# A minibinder for a DUF2249 domain-containing protein

The starting design was a 74-residue minibinder against a DUF2249 domain-containing protein. Structures and changes in binding were all predicted, not measured.

Target: MSNVMFTSNEAEADAVHEIEQNYAEHSGAMAAKAEALIAAMARGDESWESARDDLSTWATASVTPALTAEAAHVITAAKQLTKTRSLAEAVDAEIAILTSLLREVAGANDGIRAAASARAARSVFDLHANNMTVRLVPLLAGESSVSLAELWTQVTSTATDAAPMNPETSTQTDRSPSTPADDHAHSCTCGESDGPEHPELDVRTVPHAIRHATVFGALDSVSSGDGMILVAPHDPLPLLAQIDQRYSGGFSVEYLERGPEAWRLDFVRA

Starting design: MVYVRVVLDDLTLEEVEAIMLQIFAEFGDRIDRLKVKPAEYEISIDFDARNREDGEEVARRILELEEETEARRR

Folding the sequences together gives this model.
């Protein structure tokens, strides 16, 4: 039962829950950013470099610090236990592969390599998240010699310290003498591909327990003026209410399909 | 004793509370500290069970009631 957790007490349940939500948020964001890069490549425009850089900046600020903190505390503790040591070593190896793939994205100088590396990073991240939440974390939560709640507190403290707000690179606009930098790349609509206007996130296979966090991770990744298509198994009325509240109405929503097998909703960020 | 959390998404607080009341009616003699716990993204029903088997039985019933509630929405 993926929606059900069994722990020794509420504090351990809270830790398991927060770990699962954190992975789901990152999984949603990774999916959205990888799909945005793939969509830019499918359109055949030059925006793939922007999508590559967006993914890489986000990964450096959010994913890498979290993985480093996870390795330093949770995985290190798991390596000290006979019953979890082999699994801990395996998931540690996944982090190394993921880190290498994220570096390949950042260094990619062609769109095919960028998109391929991003798609692979998404798959490896999701494998790692599943191995952590389905296998390692439950074993640690059942281990009396370990407090998962204390380990998770150490992870969140370490990740917060290592990942200050993004460097103020977003404010590095030189006071250039406004040679009208050619911004036609986004004003010319006649060159756009015929593909879907926005990348899709299909959550019909995402477990109930982490579906909302996955969606919010993806929506947080959507820039002003951009959008995302959510594919859900049912009309997601409670989720829509949460989205409206969380973003203060910053997303407009249009139904593209109303079942019976899929509800497709187009979210556009104001 | 075992601490059990059943995570429910796509239900309103009122719907989750109705499920909790049904669970109390069916299992109130066999579980302790049954509650609804809202969180940032989801709402859960939490309780203490005497053992894992009892916890699993109650959790399955909660999930059945969730599906029944969602089905009534079409």
């Amino acid at each position: 039962m993926s929606n059900v957790m069994f722990t020794s007490n509420e504090a351990e349940a809270d830790a398991v829950h927060e770990i699962e939500q954190n992975y789901a948020e990152h999984s949603g964001a990774m999916a959205a950013k990888a799909e945005a890069l793939i969509a830019a490549m499918a359109r055949g425009d030059e925006s793939w470099e922007s999508a590559r850089d967006d993914l890489s900046t986000w990964a450096t600020a959010s994913v890498t610090p979290a993985l480093t903190a996870e390795a330093a505390h949770v995985i290190t503790a798991a390596k000290q236990l006979t019953k979890t040591r082999s699994l801990a070593e395996a998931v540690d190896a996944e982090i190394a592969i993921l880190t290498s793939l994220l570096r390949e994205v950042a260094g990619a100088n062609d769109g095919i390599r960028a998109a391929a590396s991003a798609r692979a990073a998404r798959s490896v991240f999701d494998l790692h998240a599943n191995n952590m939440t389905v296998r390692l974390v439950p074993l640690l939560a059942g281990e009396s010699s370990v407090s998962l709640a204390e380990l998770w507190t150490q992870v969140t403290s370490t990740a917060t310290d290592a990942a200050p707000m993004n460097p103020e690179t977003s404010t590095q606009t030189d006071r250039s003498p406004s040679t009208p930098a050619d911004d036609h790349a986004h004003s010319c609509t006649c060159g756009e591909s015929d593909g879907p206007e926005h990348p899709e996130l299909d959550v019909r296979t995402v477990p109930h327990a982490i579906r909302h966090a996955t969606v919010f991770g993806a929506l947080d990744s959507v820039s002003s003026g951009d959008g995302m298509i959510l594919v859900a198994p049912h009309d997601p009325l409670p989720l829509l209410a949460q989205i409206d509240q969380r973003y203060s109405g910053g997303f407009s929503v249009e139904y593209l399909e109303r079942g019976p097998e899929a509800w497709r909703l187009d979210f556009v960020r104001a | 004793m075992v601490y059990v959390r059943v995570v429910l998404d796509d239900l309103t607080l009122e719907e989750v509370e109705a499920i909790m009341l049904q669970i109390f009616a069916e299992f109130g003699d066999r579980i302790d500290r049954l509650k609804v716990k809202p969180a940032e993204y989801e709402i859960s029903i939490d309780f203490d069970a005497r053992n894992r088997e009892d916890g699993e039985e109650v959790a399955r019933r909660i999930l059945e009631l969730e599906e029944e509630t969602e089905a009534r929405r079409r």

The binder's first strand paired with the target's N-terminal strand, its Tyr3, Arg5 and Val7 making backbone hydrogen bonds to target Thr7, Met5 and Asn3. Binder Lys35 and Lys37 formed salt bridges with an acidic target helix. One binder loop lay by target His208, another set Tyr41 against target Phe216, and the second binder helix covered target Val4 and Phe6. Each mutant was built on the best design so far, the incumbent, and compared with it.

## Asp10Glu and Lys37Leu

Binder Asp10 formed a salt bridge with target Arg211, and Lys37 with target Glu10 and Asp14. Where both changes were made, predicted affinity was preserved. The longer glutamate kept its bridge and reached target His208 and His234, while leucine only grazed target Glu10. Either the lysine's bridges mattered little or the changes offset each other.

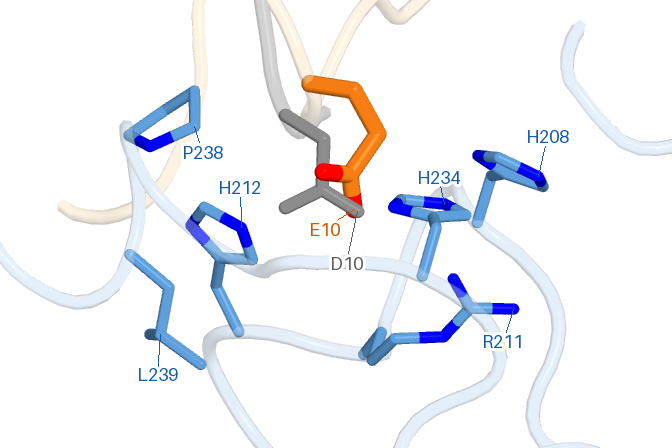
Asp10Glu near target His208, Arg211 and His234, with the old side chain gray, the new one orange and target residues blue. Here and below, any dashes link polar atoms that lie close in one sampled model; the text goes by what most predictions agree on, which may be fewer bonds.

## Arg60Phe

Binder Arg60, on the second helix, only brushed target Met1. With phenylalanine there, modelled affinity was neither raised nor lowered. The ring packed on Met1, but a probably mobile chain end may offer little to grip.

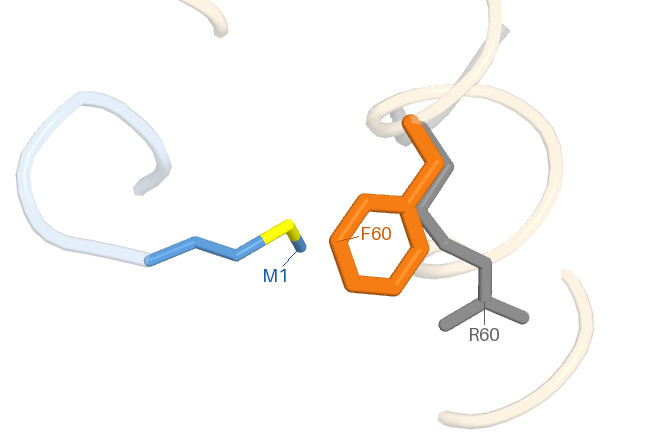
Arg60Phe beside target Met1.

## Arg5Tyr and Ala59Val

Binder Arg5 packed on target Met5 and Ala13, hydrogen-bonded to the Ala13 backbone and formed a salt bridge with Asp14. Binder Ala59 rested on target Val4. Together, the changes hindered predicted binding. Both new residues kept the packing, but tyrosine lost the salt bridge and the bond to Ala13. The missing charge was a plausible cause, though the bulkier valine could have contributed.

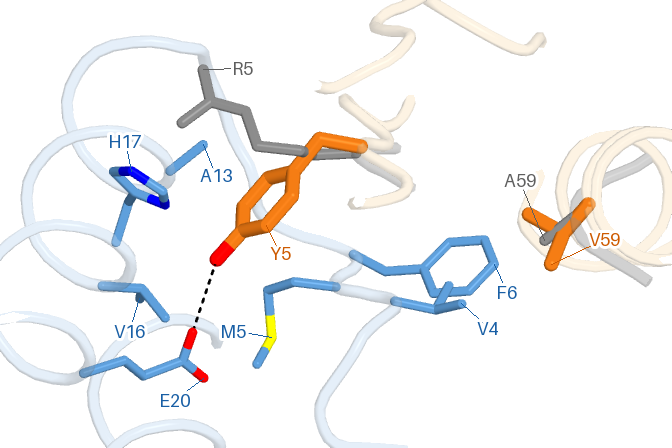
Arg5Tyr and Ala59Val with target Val4, Met5, Phe6 and Ala13.

## Tyr3Leu

The ring of binder Tyr3 lay across target Asn9, Glu10 and Ala13. The computed call on leucine: far worse. Strand pairing survived, but all that packing vanished, along with hydrogen bonds from binder Arg5, Asp9 and Glu42. The broad ring probably seated the strand against the target helix in a way leucine could not.

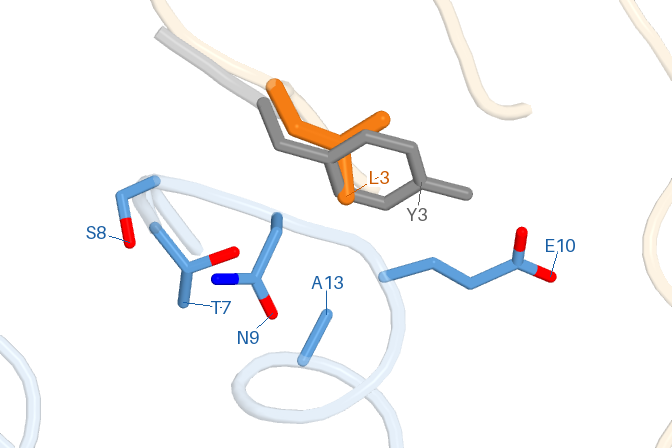
Tyr3Leu near target Thr7, Asn9, Glu10 and Ala13.

## Tyr3Asp and Val7Trp

Binder Tyr3 covered the start of that helix, and Val7 packed on target Ala209. Where aspartate and tryptophan replaced them, predicted affinity fell sharply. Tryptophan added contact with target His17, but aspartate packed only on target Thr7, and binder Lys35 lost its bridge to target Glu10. Losing the ring and bringing an acid near that glutamate probably both hurt, though the tryptophan's share was unresolved.

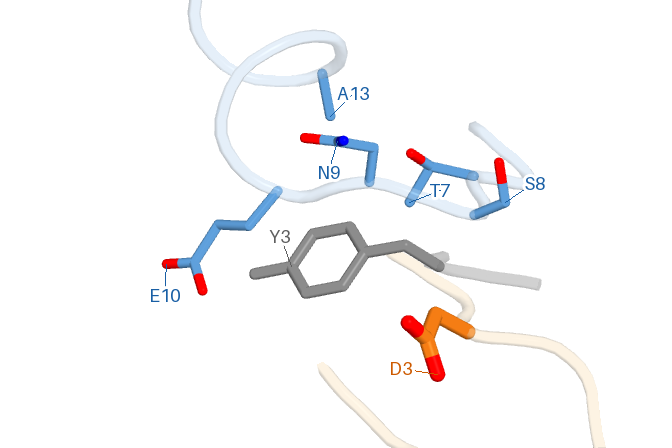
Tyr3Asp near target Thr7, Glu10 and Ala13.

## Arg5Gln and Lys37Leu

Binder Arg5 and Lys37 supplied both salt bridges to target Asp14. Relative to the incumbent, replacing the two lowered expected affinity greatly. Glutamine kept only the strand pairing, and leucine scarcely reached target Glu10. Since Lys37Leu had been tolerated in another pairing, suspicion fell on losing Arg5, or on leaving Asp14 without either partner.

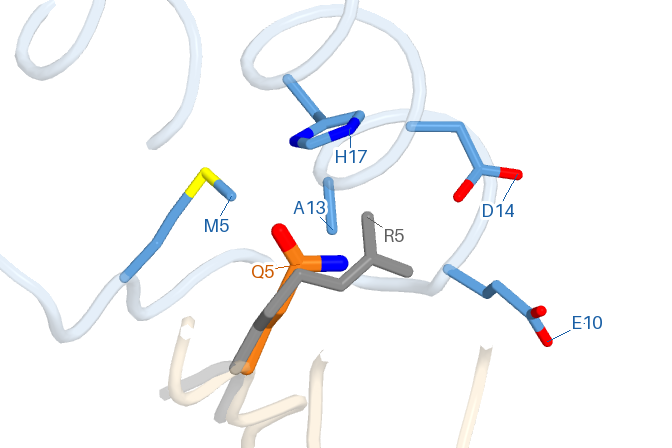
Arg5Gln near target Met5, Ala13 and Asp14.

## Tyr3Leu and Ala59Pro

Binder Tyr3 lay on target Asn9, Glu10 and Ala13, and Ala59 on target Val4. For this binder, the pair severely hindered predicted binding. Leucine packed only on Glu10. Proline still touched Val4, but binder Arg52 and Glu56 left target Phe6, perhaps because proline distorted their helix. Tyr3Leu alone had already caused a large drop, so the proline's cost was unclear.

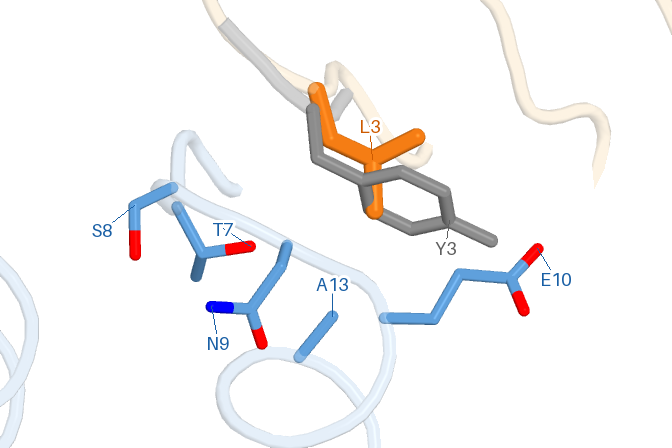
Tyr3Leu with target Asn9, Glu10 and Ala13.

## Asp10Leu

Binder Asp10 paired with target Arg211. The modelled call on leucine: about the same. It traded the salt bridge for packing on target His208. With glutamate also tolerated, this loop position seemed to need no particular charge.

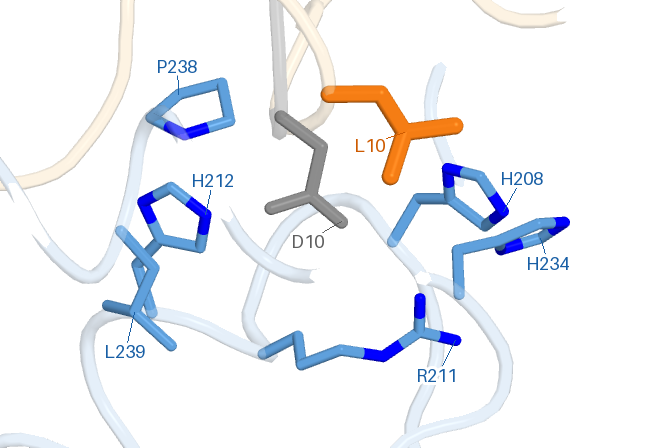
Asp10Leu near target His208 and Arg211.

## Tyr41Leu and Arg52Phe

Binder Tyr41 packed on target Glu25, Ala213 and Phe216, hydrogen-bonded to Glu25 and made backbone bonds to His212 and Gln242. Binder Arg52 lay on target Phe6. Where both changes were made, computed affinity dropped. Phenylalanine kept the Phe6 contact, and leucine still packed on Ala213 and Phe216 but lost Glu25 and Gln242. The tyrosine's reach and hydroxyl were probably missed, although neither change was tested alone.

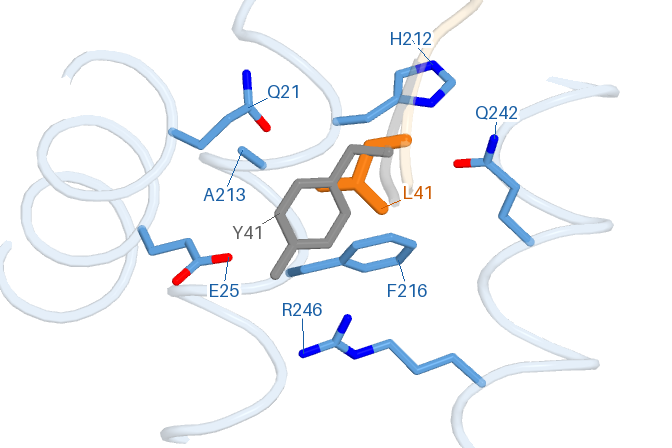
Tyr41Leu among target Glu25, His212, Ala213 and Phe216.

## Glu56Lys

Binder Glu56 packed on target Met1 and Phe6. Reversing its charge left predicted affinity level with the incumbent's. Lysine gave up Met1 but kept Phe6, suggesting that this contact relied on the side chain's carbons rather than its charge.

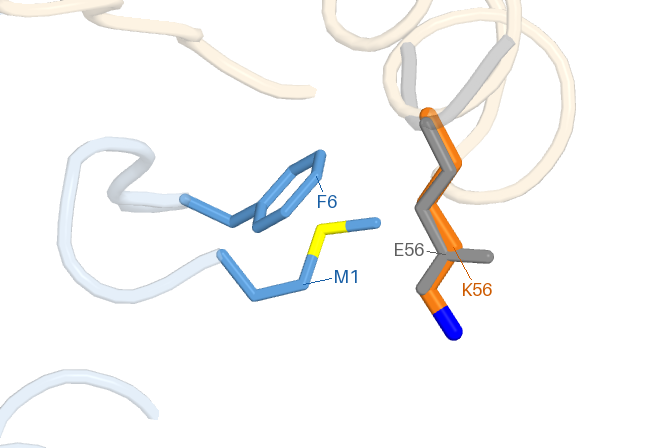
Glu56Lys beside target Met1 and Phe6.

## Asp9Pro and Arg33Val

Binder Asp9 hydrogen-bonded to target His208 and packed on it and His212, whereas binder Arg33 had no lasting target contact. The two changes helped predicted binding, and this mutant became the incumbent. Proline packed on His208 and made a backbone hydrogen bond to His212, while valine stayed off the interface. Binder Asp10 gained packing on target His208, and Tyr41 on target Gln21. Proline may have stiffened the loop in a useful shape, but an indirect effect of valine could not be excluded.

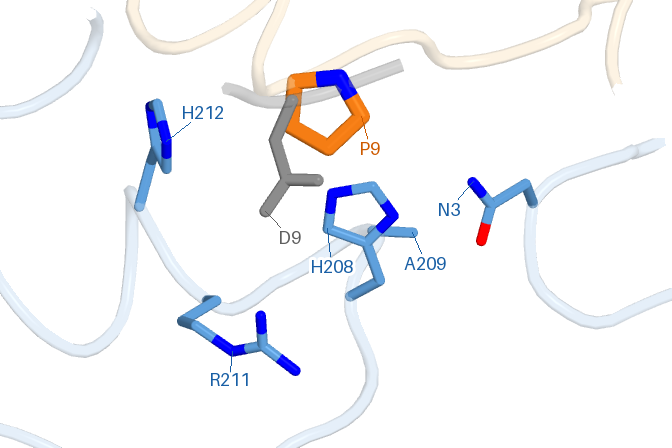
Asp9Pro near target His208 and His212.

## Glu66Trp

Binder Glu66, on the second helix, made only glancing contact with target Asn3 and His208. The computed call on tryptophan: better, so it was carried forward. The indole packed on His208, while binder Asp10 gained contact with target Pro238, and Tyr41 with target His212. The large ring probably covered histidine surface that glutamate had left open.

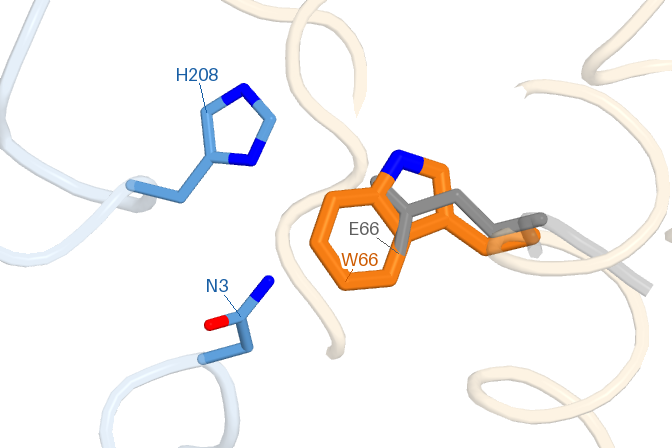
Glu66Trp near target Asn3 and His208.

## Arg74Met

The binder's C-terminal Arg74 packed on target His234 and hydrogen-bonded to it. Where methionine replaced it, expected affinity held steady. The packing remained without the hydrogen bond, which was probably worth little at a chain end.

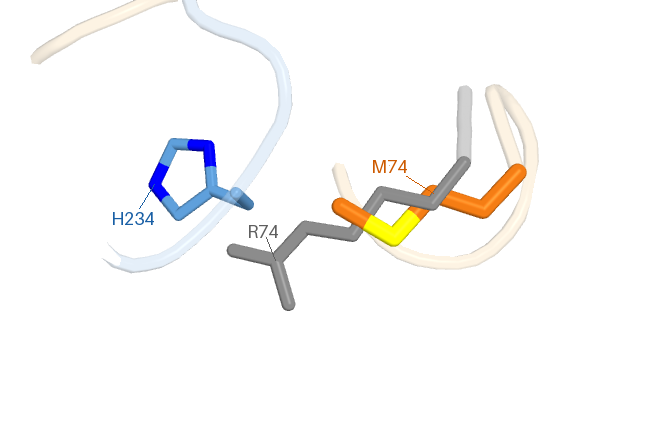
Arg74Met beside target His234.

## Tyr41Gln and Glu56Asp

Binder Tyr41 now packed on target Gln21, Glu25, His212, Ala213 and Phe216, and binder Glu56 on target Phe6. Relative to the incumbent, the double change lowered predicted affinity greatly. Glutamine retained only Phe216 and a backbone bond to target Gln242. Aspartate hardly reached Phe6, which binder Val2 also left. Losing the tyrosine's broad contact was the likelier cause, but the shorter aspartate may have added to it.

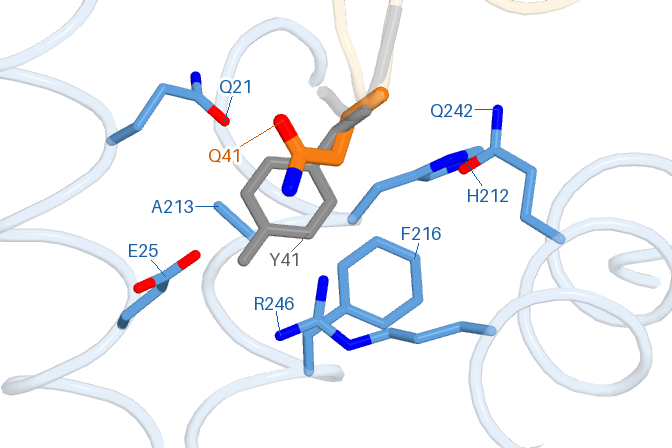
Tyr41Gln among target Gln21, Glu25, His212 and Phe216.

## The final design

The best design carried Asp9Pro, Arg33Val and Glu66Trp. It was predicted to bind far better than the start, with a confidently modelled interface.

Final design: MVYVRVVLPDLTLEEVEAIMLQIFAEFGDRIDVLKVKPAEYEISIDFDARNREDGEEVARRILELWEETEARRR

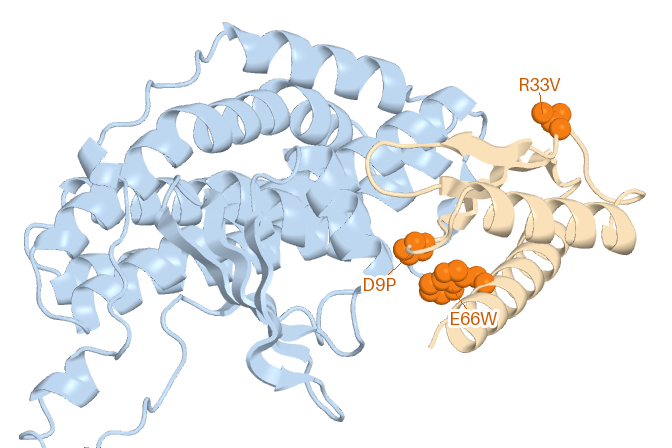
The final complex, target pale blue and binder pale orange, with side chains that differ from the start as orange spheres.

## What this target wants

The predictions favored a binder strand paired with the target's N-terminal strand, with tyrosine at binder position 3 covering target Asn9, Glu10 and Ala13, and arginine at 5 reaching target Asp14. They also favored tyrosine at 41, spanning target Glu25 and Phe216, though the evidence for 5 and 41 came only from double mutants. Target His208 was best served by packing, from tryptophan at binder position 66 and from proline at 9, which arrived together with valine at 33.

Binder positions 10, 60 and 74 tolerated hydrophobic replacements, and 56 a charge reversal, without predicted gain. The changes to avoid were smaller, non-aromatic residues in place of either interface tyrosine, and removal of the positive charge facing target Asp14.